# Fitting a minibinder to a TehB-like methyltransferase domain

How does a small helical protein cover a surface where greasy side chains lie among charged ones? Burying the first kind releases ordered water, while burying the second strips away water that must be compensated for. That is the problem posed by this site on a tellurite resistance methyltransferase TehB-like domain-containing protein from unclassified Theionarchaea.

Target: MNEQRKEDMKKEFDTLYASTDCVWGLKADKYLGIALKNVDKGHALDIGCGEGRHSLFLAQKGYAVDAVDISEEAIKKLMQYARVYNVEESITAIVGDVRKMDVPSKRYDLIVISFVFPFLKHSDIEIILKKAKCALKPKGYIYVSALTTDDPEYQSYSEKQTPIEPRTYYSPGLQCYCYFFEKNELKLYFSDYTLIDYTEAVVELSREPYTHAFCLIFAQKR

Starting binder, 66 residues in three helices: PSKAVTTLDRMIKTFLANLAAAVAASESPNAYEEADKAIKDFFDFLEELFKDDPEVLREIEEWRNR

This is the structural model for those sequences.
Amino acid sequence: MNEQRKEDMKKEFDTLYASTDCVWGLKADKYLGIALKNVDKGHALDIGCGEGRHSLFLAQKGYAVDAVDISEEAIKKLMQYARVYNVEESITAIVGDVRKMDVPSKRYDLIVISFVFPFLKHSDIEIILKKAKCALKPKGYIYVSALTTDDPEYQSYSEKQTPIEPRTYYSPGLQCYCYFFEKNELKLYFSDYTLIDYTEAVVELSREPYTHAFCLIFAQKR
Amino acid sequence: PSKAVTTLDRMIKTFLANLAAAVAASESPNAYEEADKAIKDFFDFLEELFKDDPEVLREIEEWRNR
Repeated sequence: MNEQRKEDMKKEFDTLYASTDCVWGLKADKYLGIALKNVDKGHALDIGCGEGRHSLFLAQKGYAVDAVDISEEAIKKLMQYARVYNVEESITAIVGDVRKMDVPSKRYDLIVISFVFPFLKHSDIEIILKKAKCALKPKGYIYVSALTTDDPEYQSYSEKQTPIEPRTYYSPGLQCYCYFFEKNELKLYFSDYTLIDYTEAVVELSREPYTHAFCLIFAQKR
Repeated sequence: PSKAVTTLDRMIKTFLANLAAAVAASESPNAYEEADKAIKDFFDFLEELFKDDPEVLREIEEWRNR
């Protein structure tokens, strides 16, 4: 990457920050930052990392990060940003489908799965959570965020479709299946963990398509 | 829809989900006003980013009008 392209990318990213408080949707989750204030750094896995909002944040905090996403374009963008922020040696970026990959057992101090499940089926979630639990070290932390059945998108789908799997609906626009967690369902997946924080909320933004209902867990493996 | 449009829709859905979580965590009395501004600025950003792709620009406009 030449210096002009690196500077252009930094300006692109900085312009987004400077023009708004929009850092909210394009930064690491605020809940993750709060959760990690008193957690020692280590080795992290970012499942479905996208263009790397969490991977970049974790690398800047001193984590060694393995970042996995099925999109080659997302991984390329992640590594471009990693070079701009001088954290590329802290990030191992992998193009792949975590459902089909072997993930090392007891490797990670922290696993992040943030808003990945809204693009997957119920059966995919079972596979991914099982792998994540196995990959987490004893006393390691896991952070998961997803959408819930209080979401207007779920309500619209459930009125018009028969689900292919529990709470799983096809989105023609996204060309993928979308899963929505029931109340307390995400918490129950981690009943054998020490619960640190669990949140469910509906946030009504200016218009219905911008309104989302989410769930979020931060938990420690025993 | 093309790959570009499905990629855009995933970016927007992810942004809005993250924004909802950020608003819920905020103690700012202006959190919702700030979120509305963030949405507008995000769409302005996407329009500049995809300025040479008419199909993507139409999808962004569809989102603005929903």

Every structure here, and every verdict on whether binding rises, falls or holds, is computed rather than measured. Each variant is compared with the parent sequence, the best design so far. All swaps are in the binder.

## The flanks of helices 1 and 2

Binder A25 rests against target K30 and Y31, and binder F43 against target Y210. Might A25P/F43Y make a weaker binder?

Prediction: Yes, much weaker. The variant finds no reliable docking arrangement, so its contacts cannot be read. Proline may distort the end of helix 1, or the added hydroxyl may fit poorly.

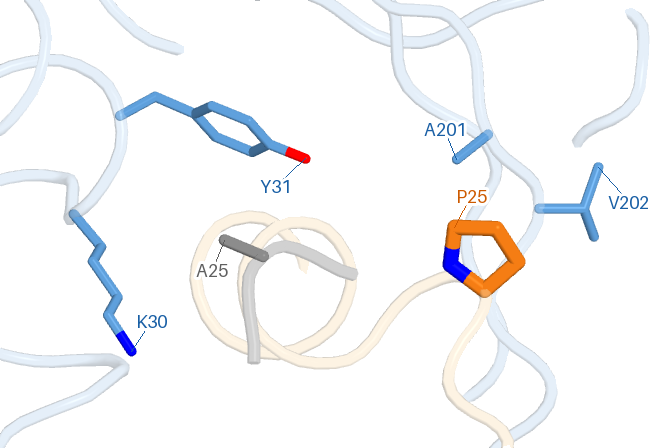
A25P laid onto the earlier design's pose near target K30 and Y31, with the old side chain gray, the new one orange and target residues blue. Each close-up shows one of several predicted models, with close polar atoms joined by dashes; the text follows the consensus of the predictions, so the two can differ.

Binder T6 touches target L174, and binder F45 touches target L16. Could T6V/F45Y cost some grip?

Prediction: No, the grip tightens. V6 reaches target Q175 as well as L174, while Y45 keeps its contact and hydrogen-bonds to target E12. Valine plausibly suits a leucine neighbour better than threonine does, but either swap could be responsible. Both enter the parent sequence.

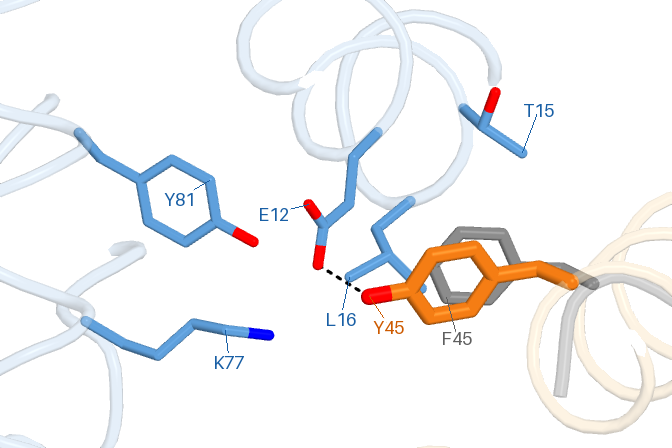
F45Y near target E12 and L16.

Binder D9 grazes target G173 and L174, while binder L49 has no lasting partner. What is the net effect of D9Y/L49K?

Prediction: A net gain in binding, and both swaps carry forward. Y9 lies against target G173, where the lack of a side chain leaves room for a ring. K49 still makes no steady contact, but could act indirectly, so the source of the gain is uncertain.

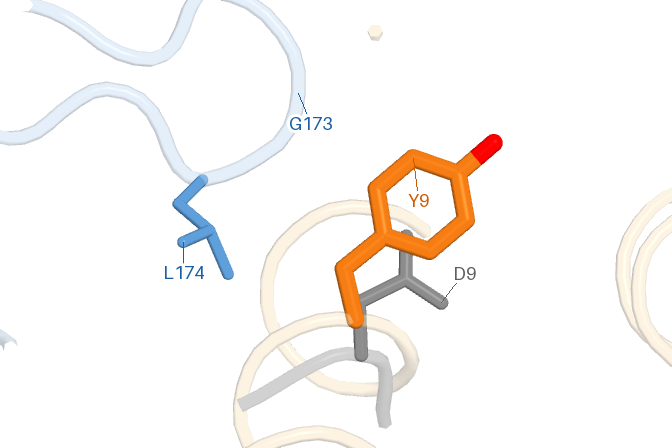
D9Y beside target G173 and L174.

## The middle of helix 1

Binder K13 forms a salt bridge with target E153, hydrogen-bonds to the target's P118 backbone and lies against its F119 and L174. Binder L19 touches target L205. Which way does affinity move with K13R/L19F?

Prediction: Sharply downward. R13 keeps both polar links and F19 still meets target L205, but the binder shifts and binder Y32 loses L205. The bulkier side chains may not fit the original seating.

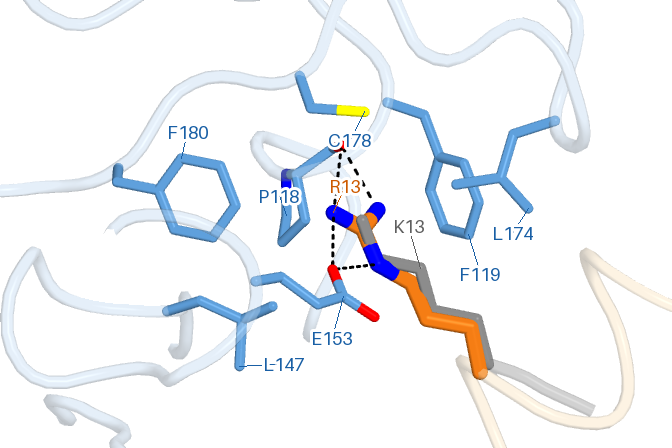
K13R among target P118, F119, E153 and L174.

Binder A17 touches target F115, and binder A21 touches target F115 and F214. Would A17M/A21L weaken binding?

Prediction: It strengthens it, in fact. M17 adds target P118, F119, L147 and H212, while L21 adds target D29, Y31 and L216. The longer nonpolar chains probably fill space that the alanines left empty. The parent sequence takes both.

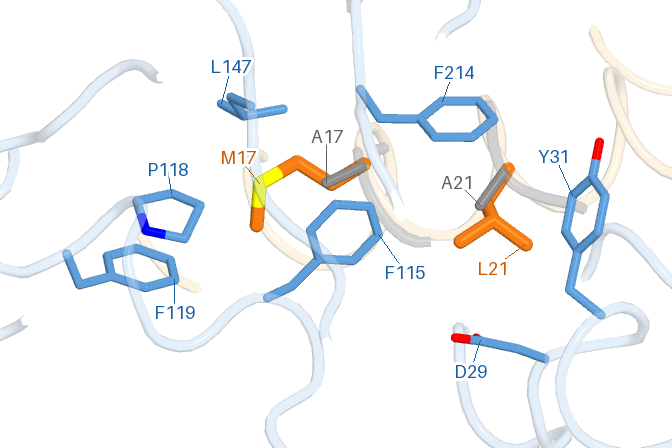
A21L and A17M against target Y31, F115, F119, L147 and F214.

## The target's 203–207 stretch and aromatic patch

Binder D36 hydrogen-bonds to target S206, and binder N65 brushes target R207. Could D36L/N65F loosen the grip?

Prediction: No, the grip stays about as before, and the parent sequence stands. L36 and F65 only skim those residues. Binder Y32 gains a hydrogen bond to the target's S206 backbone, perhaps offsetting the one lost.

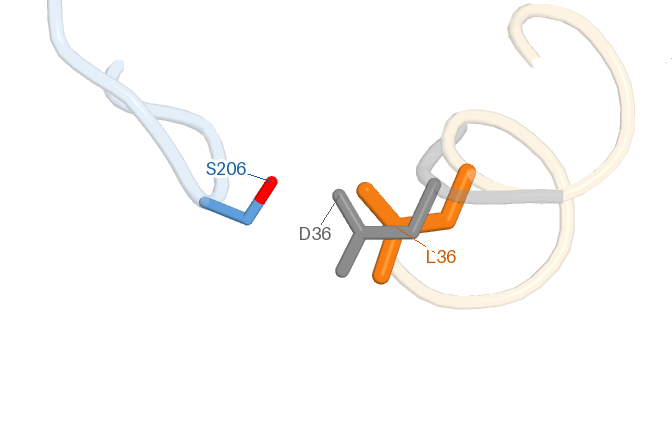
D36L beside target S206.

Binder V23 sits on target V203, while binder Y45 no longer holds a steady contact in the parent sequence. What is the net effect of V23I/Y45Q on binding?

Prediction: Essentially none, so neither swap is kept. I23 extends to target L205, and Q45 finds no partner. The earlier hydrogen bond from Y45 therefore looks dispensable.

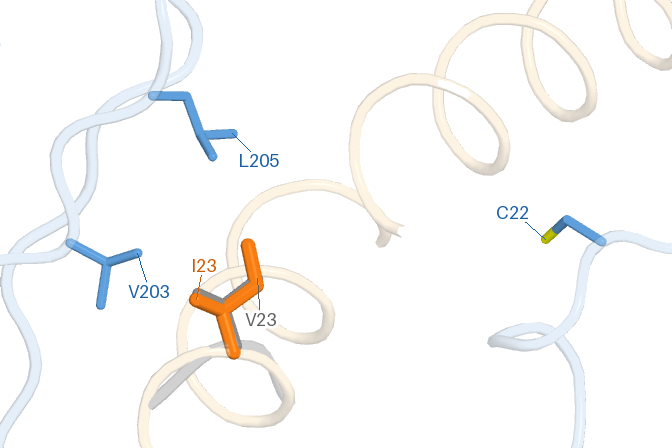
V23I near target V203 and L205.

Binder L21 lies among target D29, Y31, F115, F214 and L216, and binder D41 grazes target W24. Where does affinity go with L21M/D41S?

Prediction: It stays roughly put, as does the parent sequence. M21 meets the same residues as leucine, and S41 has no lasting contact. The pocket seems to accept either nonpolar chain.

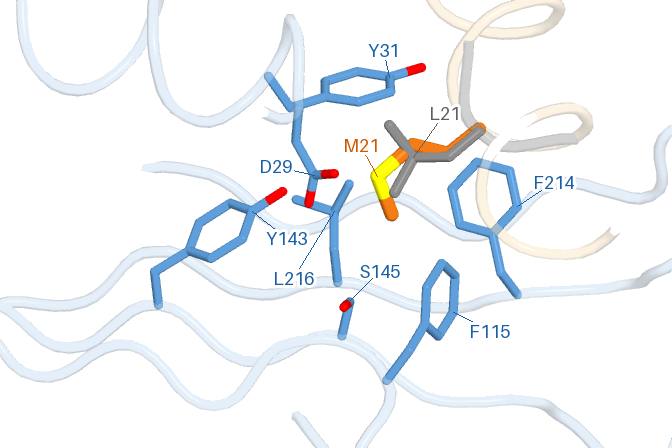
L21M among target D29, Y31, F115, F214 and L216.

Binder K13 pairs with target E153 and the P118 backbone, while binder L21 occupies that same pocket. Is K13W/L21K a weaker binder?

Prediction: Yes, far weaker. W13 spreads over more of the target but forfeits both polar links. K21 gains a salt bridge to target D29 and hydrogen bonds to target S114 and S145, yet loses target Y31 and L216 and approaches the positive target R53. Either the lost pairing or a charge among aromatic rings could explain the drop.

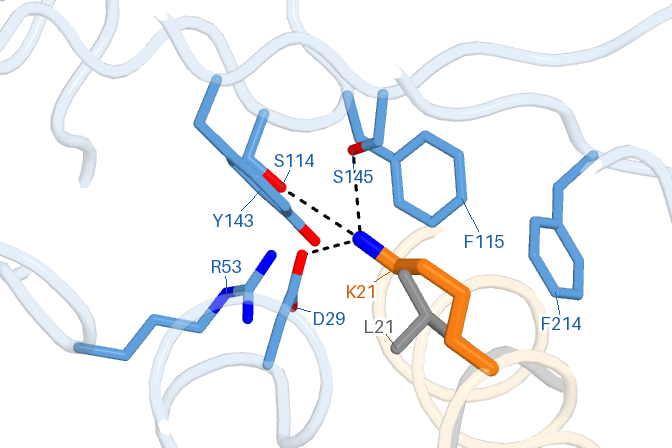
L21K near target D29, R53, S114, F115 and S145.

Binder A20 rests on target V203, and binder F43 on target Y210. Could A20E/F43L cost the binder some hold?

Prediction: Yes, the hold loosens. E20 reaches target L205, T211 and H212, hydrogen-bonding to the H212 backbone, while L43 loses touch with the target. One hydrogen bond may not repay the partial burial of a carboxylate, and the missing ring may also matter.

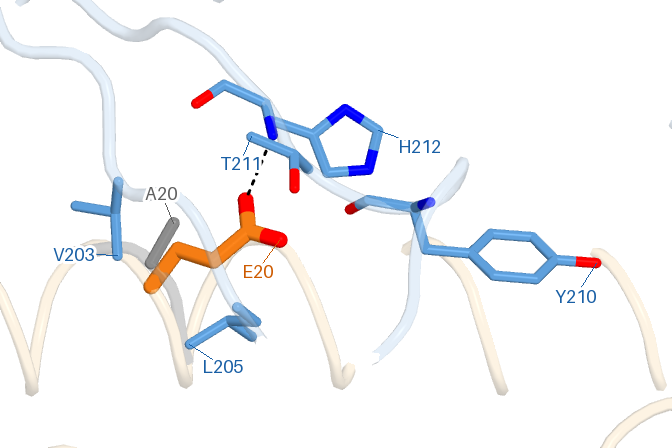
A20E beside target V203, L205, T211 and H212.

## Around the rim and back to the pocket

Binder A38 brushes target C22 and V23, and binder D41 brushes target W24. What does A38Y/D41W do to binding overall?

Prediction: Little or nothing, and the pair is set aside. Y38 hydrogen-bonds to target T20 and W24, and W41 meets target L16 and L26. Binder F42 loses target W24, however, so the new rings may be trading one contact for another.

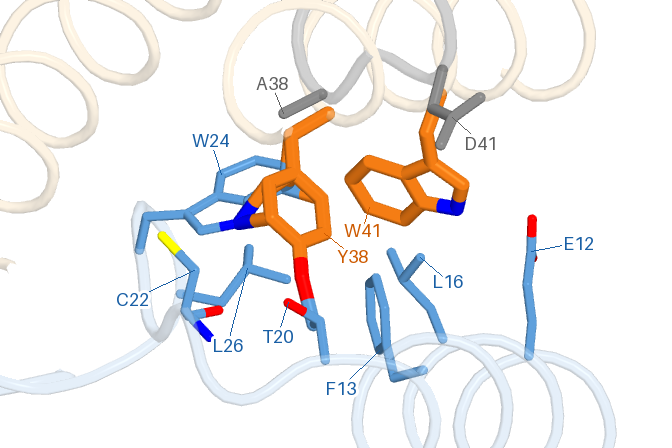
A38Y and D41W near target L16, T20, C22, W24 and L26.

Binder A25 lies against target K30 and Y31, and binder N65 skims target R207. In which direction does A25V/N65H move affinity?

Prediction: Neither, to speak of, so the parent sequence remains. V25 meets target V23 and K27 instead, and H65 stays marginal. Position 25 apparently tolerates a little more bulk, which hints that size alone was not the trouble with proline.

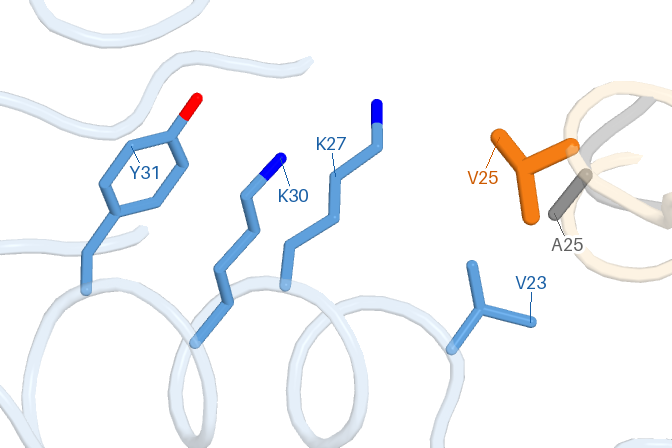
A25V with target V23, K27, K30 and Y31.

Binder Y9 covers target G173, while binder N18 touches target G25 and hydrogen-bonds to target R53. Might Y9N/N18Q bind more weakly?

Prediction: No, about equally, and it is not adopted. N9 hydrogen-bonds to the target's G173 backbone, and Q18 leans on target R53 without the hydrogen bond. Neither original side chain seems essential, though a gain could be masking a loss.

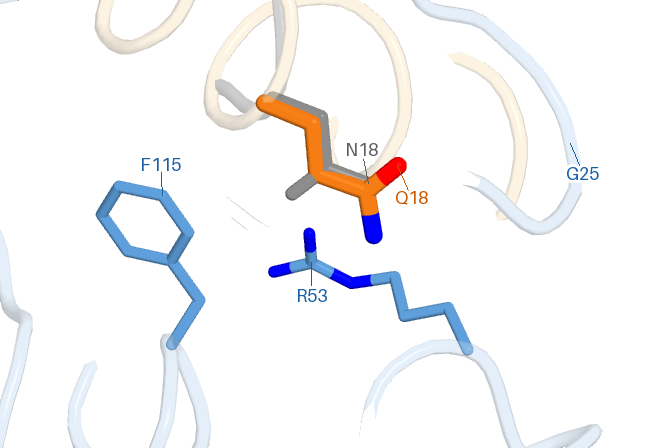
N18Q near target G25, R53 and F115.

Binder L21 contacts target D29, Y31, F115, F214 and L216, and binder W63 contacts target P209 and Y210. Could L21Y/W63Y slacken the grip?

Prediction: No, the grip is much the same, and the parent sequence stays. Y21 keeps target F115, F214 and L216 but gives up the others. Y63 keeps its partners and adds a hydrogen bond to the target's P209 backbone. Both sites appear to have room for an uncharged ring.

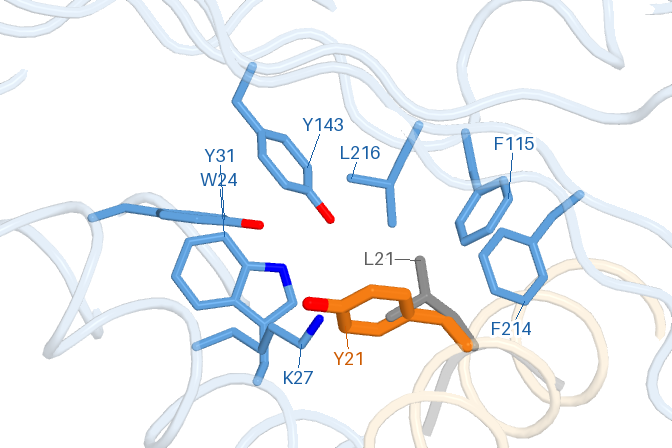
L21Y among target Y31, F115, F214 and L216.

Binder Y9 rests on target G173, and binder Y32 on target L205. What is the net effect of Y9D/Y32D?

Prediction: No appreciable effect, and neither swap is retained. D9 only grazes target G173 and L174, and D32 has no steady partner. Restoring the original aspartate with so little change casts doubt on Y9 as the cause of the earlier gain.

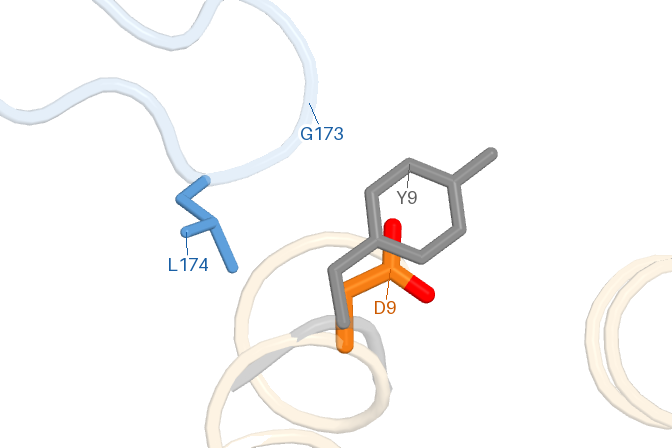
Y9D beside target G173 and L174.

## What this target wants

The best design carries T6V/D9Y/A17M/A21L/F45Y/L49K. It is predicted to bind far better than the start, with a confidently modelled interface.

Final binder: PSKAVVTLYRMIKTFLMNLALAVAASESPNAYEEADKAIKDFFDYLEEKFKDDPEVLREIEEWRNR

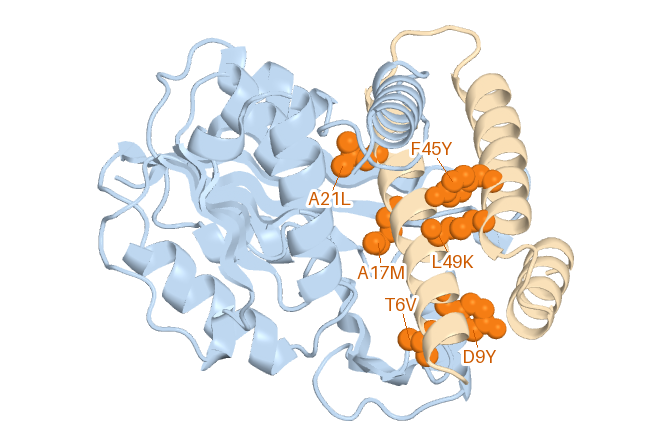
The final complex, with the target pale blue, the binder pale orange and side chains that differ from the start as orange spheres.

Because the swaps came in pairs, preferences at single positions are inferences. The predictions favor an interface built on helix 1, with methionine at binder position 17 against target F115, F119 and L147. Position 21 suits a sizeable uncharged side chain against target F115, F214 and L216: leucine, methionine or tyrosine.

They also favor keeping binder K13 paired with target E153 and the P118 backbone, a small A20 on target V203, L19 against target L205, and F43 on target Y210. Valine at binder position 6 suits target L174. Binder positions 9, 32, 36, 38, 41, 45 and 65 look permissive, and extra contacts there need not improve predicted binding.

The swaps to treat warily are those found in variants predicted to be weaker: charge at 20 or 21, proline at 25, bulkier residues at 13 or 19, and tyrosine or leucine in place of F43.